Interviewer: The target is a polyketide cyclase from Tyzzerella sp. An114.

Target sequence: MEKCMSSRICHIFNFNLKDVWNVITDIKSCDWRSDTLHIQITEGGKGFIEYYKNGNVNIFKILEKNKYRYYKLKIINKNFKGIWEGSFYPLKNNRTQIVFSKKIYVEKPIKRFLAKHLWNIRNLQIQYIKDVERRLMEMKCHE

Starting nanobody, numbered sequentially: QVQLQESGGGLVQAGGSLRLSCAASGNNISDGYVGWYRQAPGKEREFVAAIIWEEYIVYADSVKGRFTISRDNAKNTVYLQMNSLKPEDTAVYYCASQGPRYWGQGTQVTVSS

In silico complex, binder last:
Amino acid sequence: MEKCMSSRICHIFNFNLKDVWNVITDIKSCDWRSDTLHIQITEGGKGFIEYYKNGNVNIFKILEKNKYRYYKLKIINKNFKGIWEGSFYPLKNNRTQIVFSKKIYVEKPIKRFLAKHLWNIRNLQIQYIKDVERRLMEMKCHE
Amino acid sequence: QVQLQESGGGLVQAGGSLRLSCAASGNNISDGYVGWYRQAPGKEREFVAAIIWEEYIVYADSVKGRFTISRDNAKNTVYLQMNSLKPEDTAVYYCASQGPRYWGQGTQVTVSS
Repeated sequence: MEKCMSSRICHIFNFNLKDVWNVITDIKSCDWRSDTLHIQITEGGKGFIEYYKNGNVNIFKILEKNKYRYYKLKIINKNFKGIWEGSFYPLKNNRTQIVFSKKIYVEKPIKRFLAKHLWNIRNLQIQYIKDVERRLMEMKCHE
Repeated sequence: QVQLQESGGGLVQAGGSLRLSCAASGNNISDGYVGWYRQAPGKEREFVAAIIWEEYIVYADSVKGRFTISRDNAKNTVYLQMNSLKPEDTAVYYCASQGPRYWGQGTQVTVSS
């Protein structure tokens, strides 16, 4: 019996949809990511592996990639499986709203394990958004 | 701290086989990623194959079906069995741990026609 932990974050970037999409879906570079050491593209571009500075590894499979609208990834980790989803909405004045959802499935969670992982999931999503914001600012300054 | 030593390279005729070994010390290769990369003269280093955790295996399209990665956890060693070798497989082969964090010195593989 699978147990699901989830975290959903909405955020507005003061950047246009194309730039936000390109940063988030770029699997060719990871120097802007605070947690990521390396990304290895796999399956001819249908998947990729993220190696983190703390030694953890996540394997991703691209389930859906609807340009400028929706990006869905399967997550495979040593201890869990998960789904990451991102929805992208253009807003007035060159802004972009995103809705990110991460769902983690663990076979035999206990209460403390669930709470720890939910807190960690949200913190990682928040840090990811900060990294994206920083990257967008860097790109704008170099134009 | 982490040391990786490749061996098993050499000269072989096209259609032949070689088995590369990567012996690790300073870390347990079953905890994460161990992979093989190769670099031909004048080209970028490219991914060949990886074994992740216990048994999640990934191959580059160019070697799938010809190369087989395996691991012996008791010996802390990863192997690359290379069959049906082609001249384009000629390269220095590198073992890497934790993605590109730790690298061996490389072993030369030369495939003659």

Designer: All structures and binding effects here come from computer prediction, not laboratory measurement.

Interviewer: What happens with D31L in the binder's CDR1 and Y56D in CDR2?

Designer: The variant scores far below the start, with no reliable pose. Binder Asp31 only grazes target Lys78, whereas Tyr56 rests on target Ile59 and Ile76. A charge probably suits that greasy patch poorly, though either edit could be responsible.

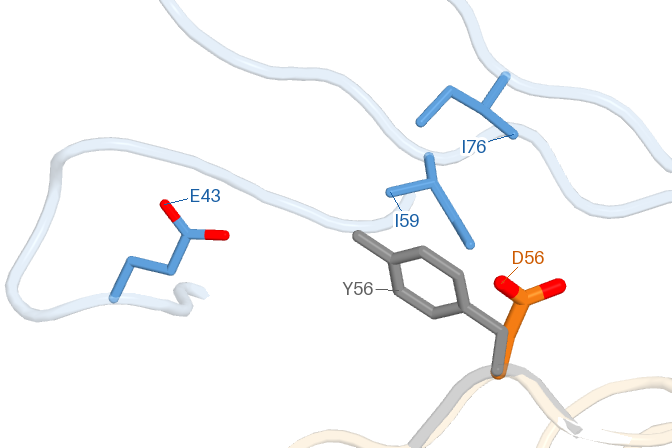
Y56D laid onto the earlier pose, with the old side chain gray, the new one orange, and target Glu43, Ile59 and Ile76 blue. These views use one predicted model apiece and draw its polar contacts as dashes; the discussion ignores those that don't recur across predictions.

Interviewer: What about D31N with G32E, both in CDR1?

Designer: The predicted effect is positive, and this becomes the parent sequence. Binder Asn31 makes no lasting contact, but Glu32 forms a salt bridge with Lys78 on a target loop, which glycine cannot do. That charge pairing may explain the gain, although the edits aren't separated.

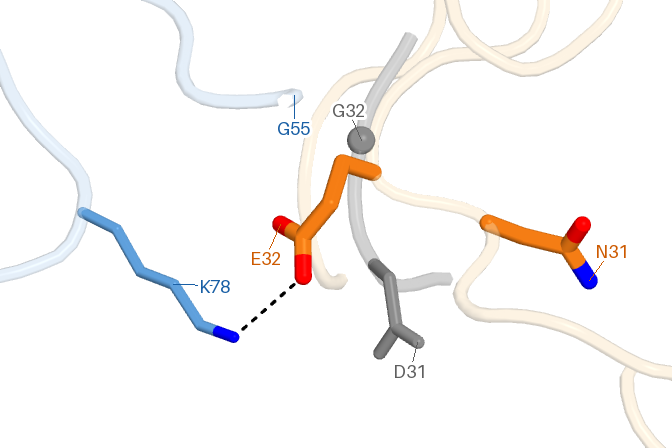
G32E and D31N with target Gly55 and Lys78.

Interviewer: And Y56G alone?

Designer: It underperforms in silico. Without its ring, binder position 56 leaves target Ile76 and hardly reaches Ile59. Other contacts rearrange, with binder Tyr33 trading its hydrogen bond to target Tyr51 for one to the Gly55 backbone. The two isoleucines apparently favor hydrophobic cover.

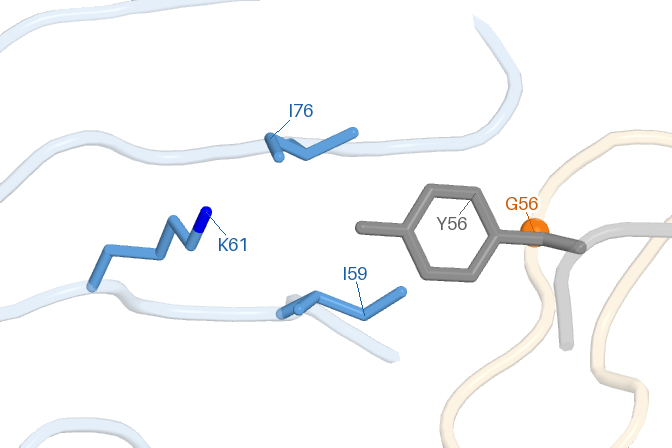
Y56G with target Ile59, Lys61 and Ile76.

Interviewer: How do Y33I, Y56W and G99I fare, one in each CDR?

Designer: They are greatly inferior by the score, and the pose is uncertain. Binder Tyr33 loses the hydroxyl and ring it uses against target Tyr51, while positions 56 and 99 both grow. Lost bonding or crowding could be the cause.

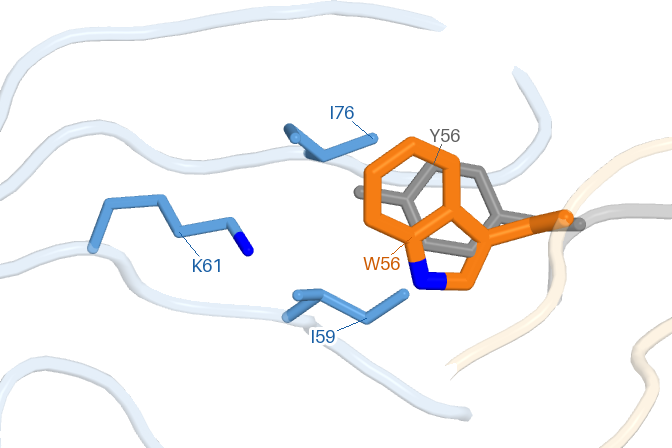
Y56W laid onto the earlier pose, with target Ile59, Lys61 and Ile76.

Interviewer: What does W53G do in CDR2?

Designer: The modelled interaction gets stronger, so the parent sequence takes this edit. Binder Trp53 lies against target Val57, Ile59, Ile76, Asn77 and Lys78, while glycine merely brushes Lys78. But the pose shifts, and binder Tyr33 gains target Ile49, Val57 and Ile59. Despite its contacts, the tryptophan may have been blocking a better fit.

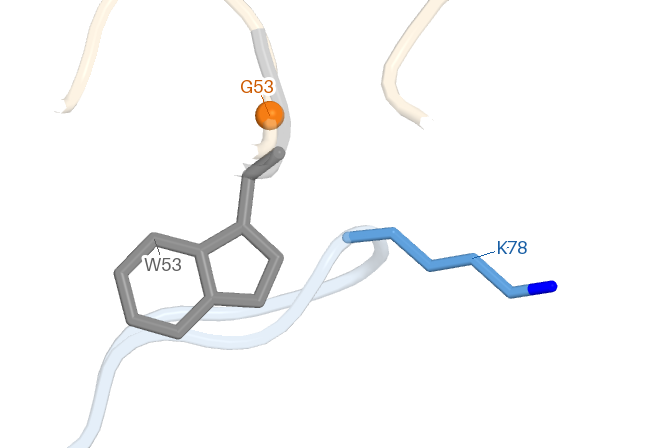
W53G with target Lys78, the old binder laid onto the new pose.

Interviewer: And I52L, next door?

Designer: That scores below the parent sequence. Both side chains meet target Ile59, Ile76, Asn77 and Lys78, so their own contacts don't explain it. Binder Glu32 does stop packing against Lys78, hinting that leucine's different branching disturbs its surroundings.

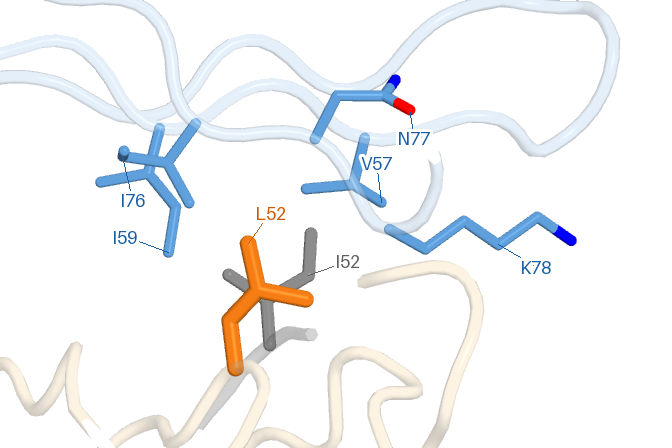
I52L with target Val57, Ile59, Ile76, Asn77 and Lys78.

Interviewer: What comes of V58L in CDR2, with P100L and R101Y in CDR3?

Designer: The variant outperforms in silico and becomes the parent sequence. Binder Leu58 adds target Ile49 to valine's partners, Thr42, Glu43 and Ile59. Leu100, like proline, sits against target His38 and Tyr51. Where Arg101 meets only target Leu37, Tyr101 also lies along Lys53 and Gly55 and hydrogen-bonds to the Lys53 backbone.

Binder Gly99 gains a backbone hydrogen bond with target Gly55, while binder Tyr33 and Phe47 give up some packing. A closer CDR3 fit may help, but no single edit can take the credit.

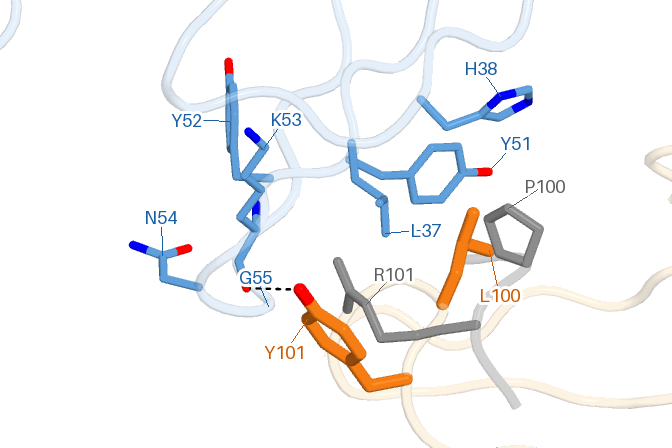
R101Y and P100L with target Leu37, His38, Tyr51, Lys53 and Gly55.

Interviewer: How about E32W, G99L and L100I?

Designer: The predicted effect is strongly negative, and no dependable pose emerges. Tryptophan cannot form binder Glu32's salt bridge with target Lys78. A side chain at 99 could also obstruct the backbone's approach to target Gly55, and isoleucine reshapes the surface facing His38 and Tyr51. Their shares are unknown.

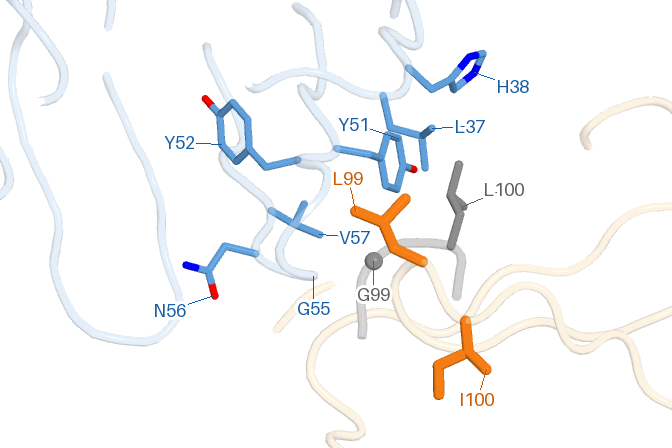
G99L and L100I with target Leu37, His38, Tyr51 and Gly55.

Interviewer: What does Y33V do by itself?

Designer: The modelled interaction gets much weaker. Valine keeps target Val57 but loses both the packing and the hydrogen bond with Tyr51. This single edit suggests that binder Tyr33 anchors the interface on that target strand.

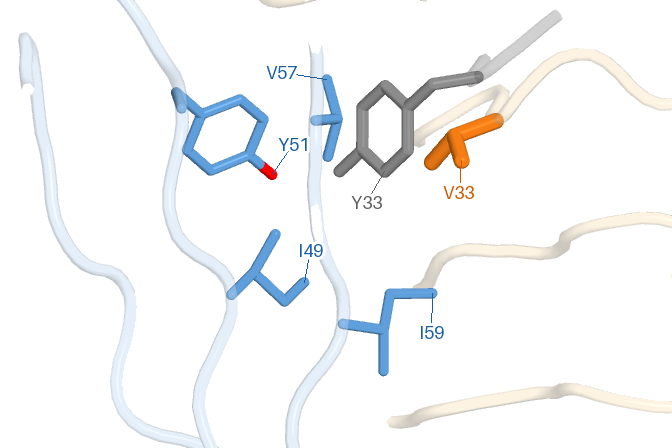
Y33V with target Ile49, Tyr51, Val57 and Ile59.

Interviewer: And E32Y, I52L and G99T together?

Designer: They underperform badly in silico, with no trustworthy placement. The binder loses its charge opposite target Lys78, repeats a leucine edit that was unfavorable alone, and puts a branched side chain where Gly99 bonds to target Gly55. All three might contribute.

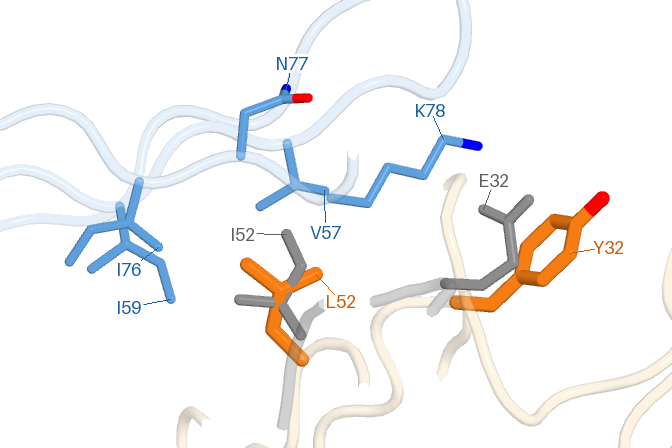
I52L and E32Y with target Val57, Ile59, Ile76, Asn77 and Lys78.

Interviewer: What about Y56F?

Designer: It scores level with the parent sequence, which keeps tyrosine. Phenylalanine still covers target Ile59 and Ile76 and also meets Lys61. Given the glycine result, the ring seems to matter here and the hydroxyl very little.

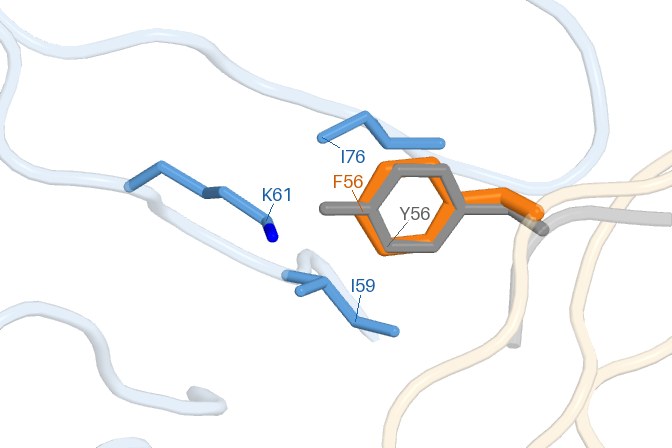
Y56F with target Ile59, Lys61 and Ile76.

Interviewer: How does Y33F do with I52Q?

Designer: That pair is far inferior by the score, and its pose is unresolved. Phenylalanine lacks the hydroxyl for bonding to target Tyr51, while glutamine brings a polar group beside target Ile59. Since both change together, this doesn't establish the hydroxyl's importance.

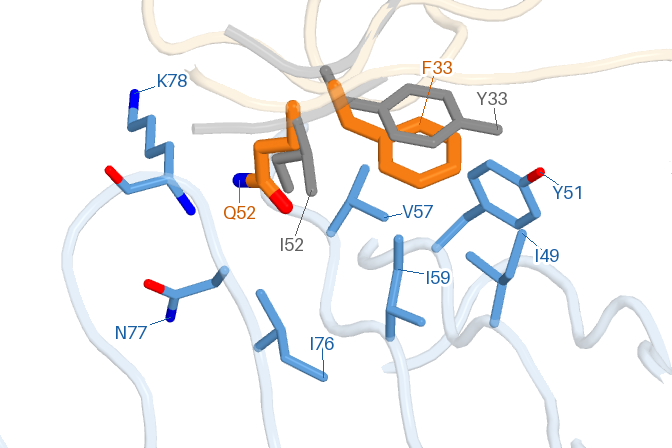
Y33F and I52Q laid onto the earlier pose, with target Tyr51, Val57, Ile59, Asn77 and Lys78.

Interviewer: And Y33L?

Designer: It scores far below the parent sequence. Leucine reaches target Val57 and Ile59 but, like valine, misses Tyr51. General hydrophobic contact appears to be no substitute for that tyrosine pairing.

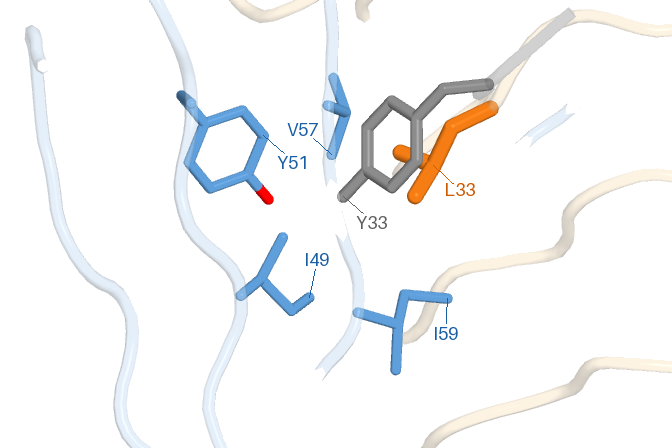
Y33L with target Ile49, Tyr51, Val57 and Ile59.

Interviewer: What happens with Y33R, I52L and Y101W?

Designer: The modelled interaction weakens sharply, leaving no credible pose. Arginine puts a charge where binder Tyr33 meets target Tyr51 and Val57, and the unfavorable Leu52 returns. Tryptophan might fit poorly by target Lys53, but it can't be judged in this company.

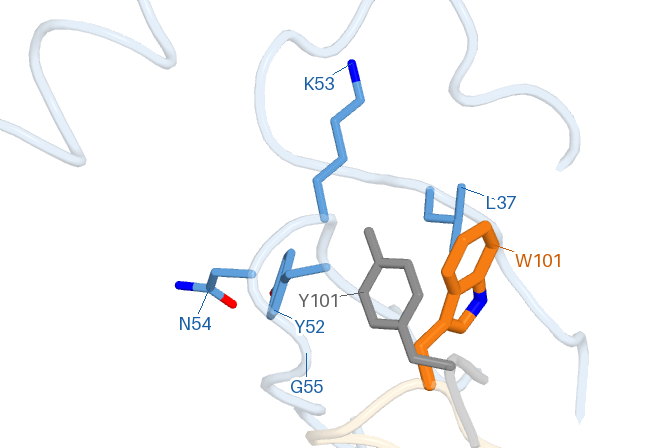
Y101W laid onto the earlier pose, with target Leu37, Lys53 and Gly55.

Interviewer: How about S30G in CDR1, with Y56F?

Designer: The predicted effect is neutral, and neither edit is kept. Binder position 30 has no consistent target contact as serine or glycine, and Phe56 again meets target Ile59, Lys61 and Ile76. Ser30 looks incidental.

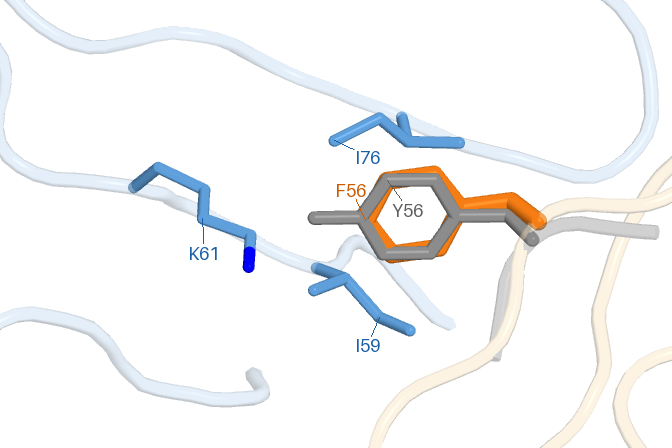
Y56F with target Ile59, Lys61 and Ile76.

Interviewer: And E32D, Y33E and Y101S?

Designer: This variant underperforms heavily in silico. Binder Asp32 keeps the salt bridge to target Lys78 but not the packing. Glu33 retains only target Val57. Ser101 just skims target Gly55, losing Leu37 and Lys53 along with the hydrogen bond. The charge pair apparently can't offset these combined losses.

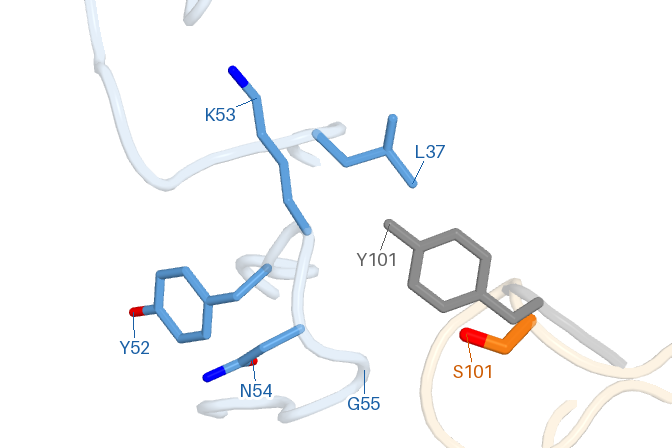
Y101S with target Leu37, Lys53 and Gly55.

Interviewer: What does Q98G do in CDR3?

Designer: The modelled interaction is essentially unchanged, so glutamine stays. Either residue makes only glancing contact with target Gly55, suggesting this side chain contributes little.

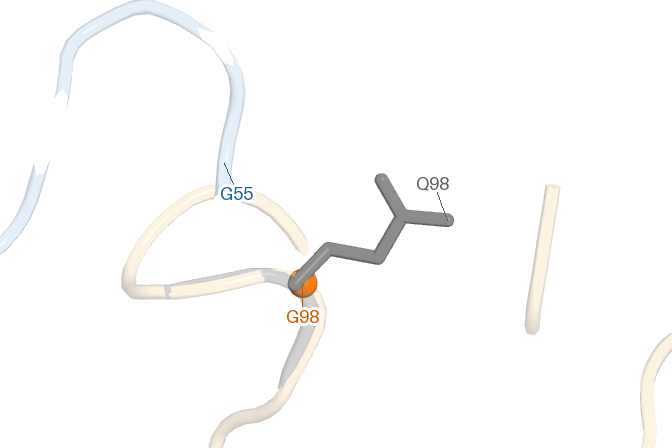
Q98G with target Gly55.

Interviewer: What about N31D in CDR1, with E54T and Y56L in CDR2?

Designer: The predicted effect is steeply negative, with no convincing pose. In the parent sequence, Asn31 only grazes target Lys78 and Lys111, and Glu54 has no stable partner. Losing the ring over target Ile59 and Ile76 is therefore a plausible cause, though it isn't isolated.

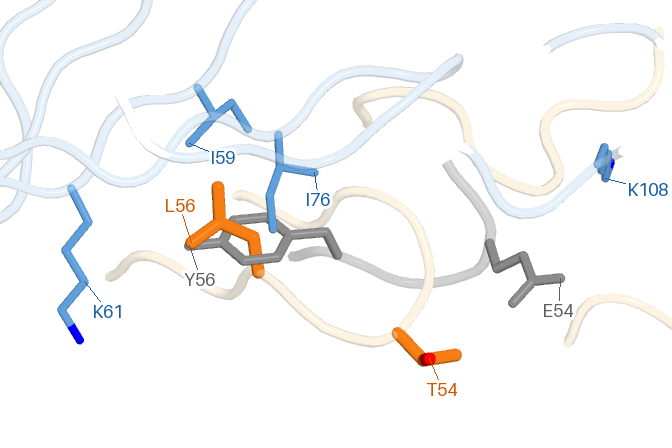
Y56L and E54T with target Ile59, Lys61, Ile76 and Lys108.

Interviewer: Which design comes out best overall?

Designer: The one carrying D31N, G32E, W53G, V58L, P100L and R101Y. It scores far above the start, with a confidently predicted interface.

Final sequence: QVQLQESGGGLVQAGGSLRLSCAASGNNISNEYVGWYRQAPGKEREFVAAIIGEEYILYADSVKGRFTISRDNAKNTVYLQMNSLKPEDTAVYYCASQGLYYWGQGTQVTVSS

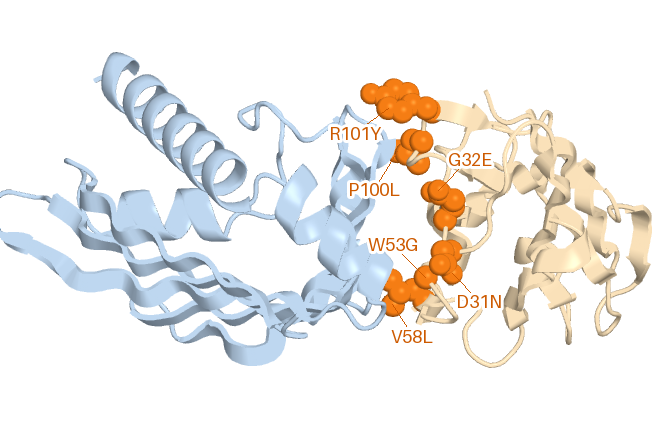
The whole final complex, target pale blue and binder pale orange, with side chains that differ from the start as orange spheres.

Interviewer: So what does this target want from a binder?

Designer: The predictions favor building around target Tyr51. Binder Tyr33 packs and hydrogen-bonds there, supported by a hydrogen bond from framework Tyr37 and by Leu100, which also meets target His38. The target's exposed strands favor hydrophobic cover: Ile52 and an aromatic ring at 56 over Ile59, with Leu58 and framework Phe47 over Ile49.

Around that core, the best design pairs Glu32 with target Lys78, and uses Gly99 and Tyr101 to bond to the backbone at target Gly55 and Lys53, although those residues are never changed alone. Binder positions 30 and 98 look tolerant, and glycine is preferred to tryptophan at 53.

The predictions argue against replacing Tyr33, swapping Ile52 for leucine, or stripping the ring from 56. Side chains at 99 also look risky, though that evidence comes only from combined edits.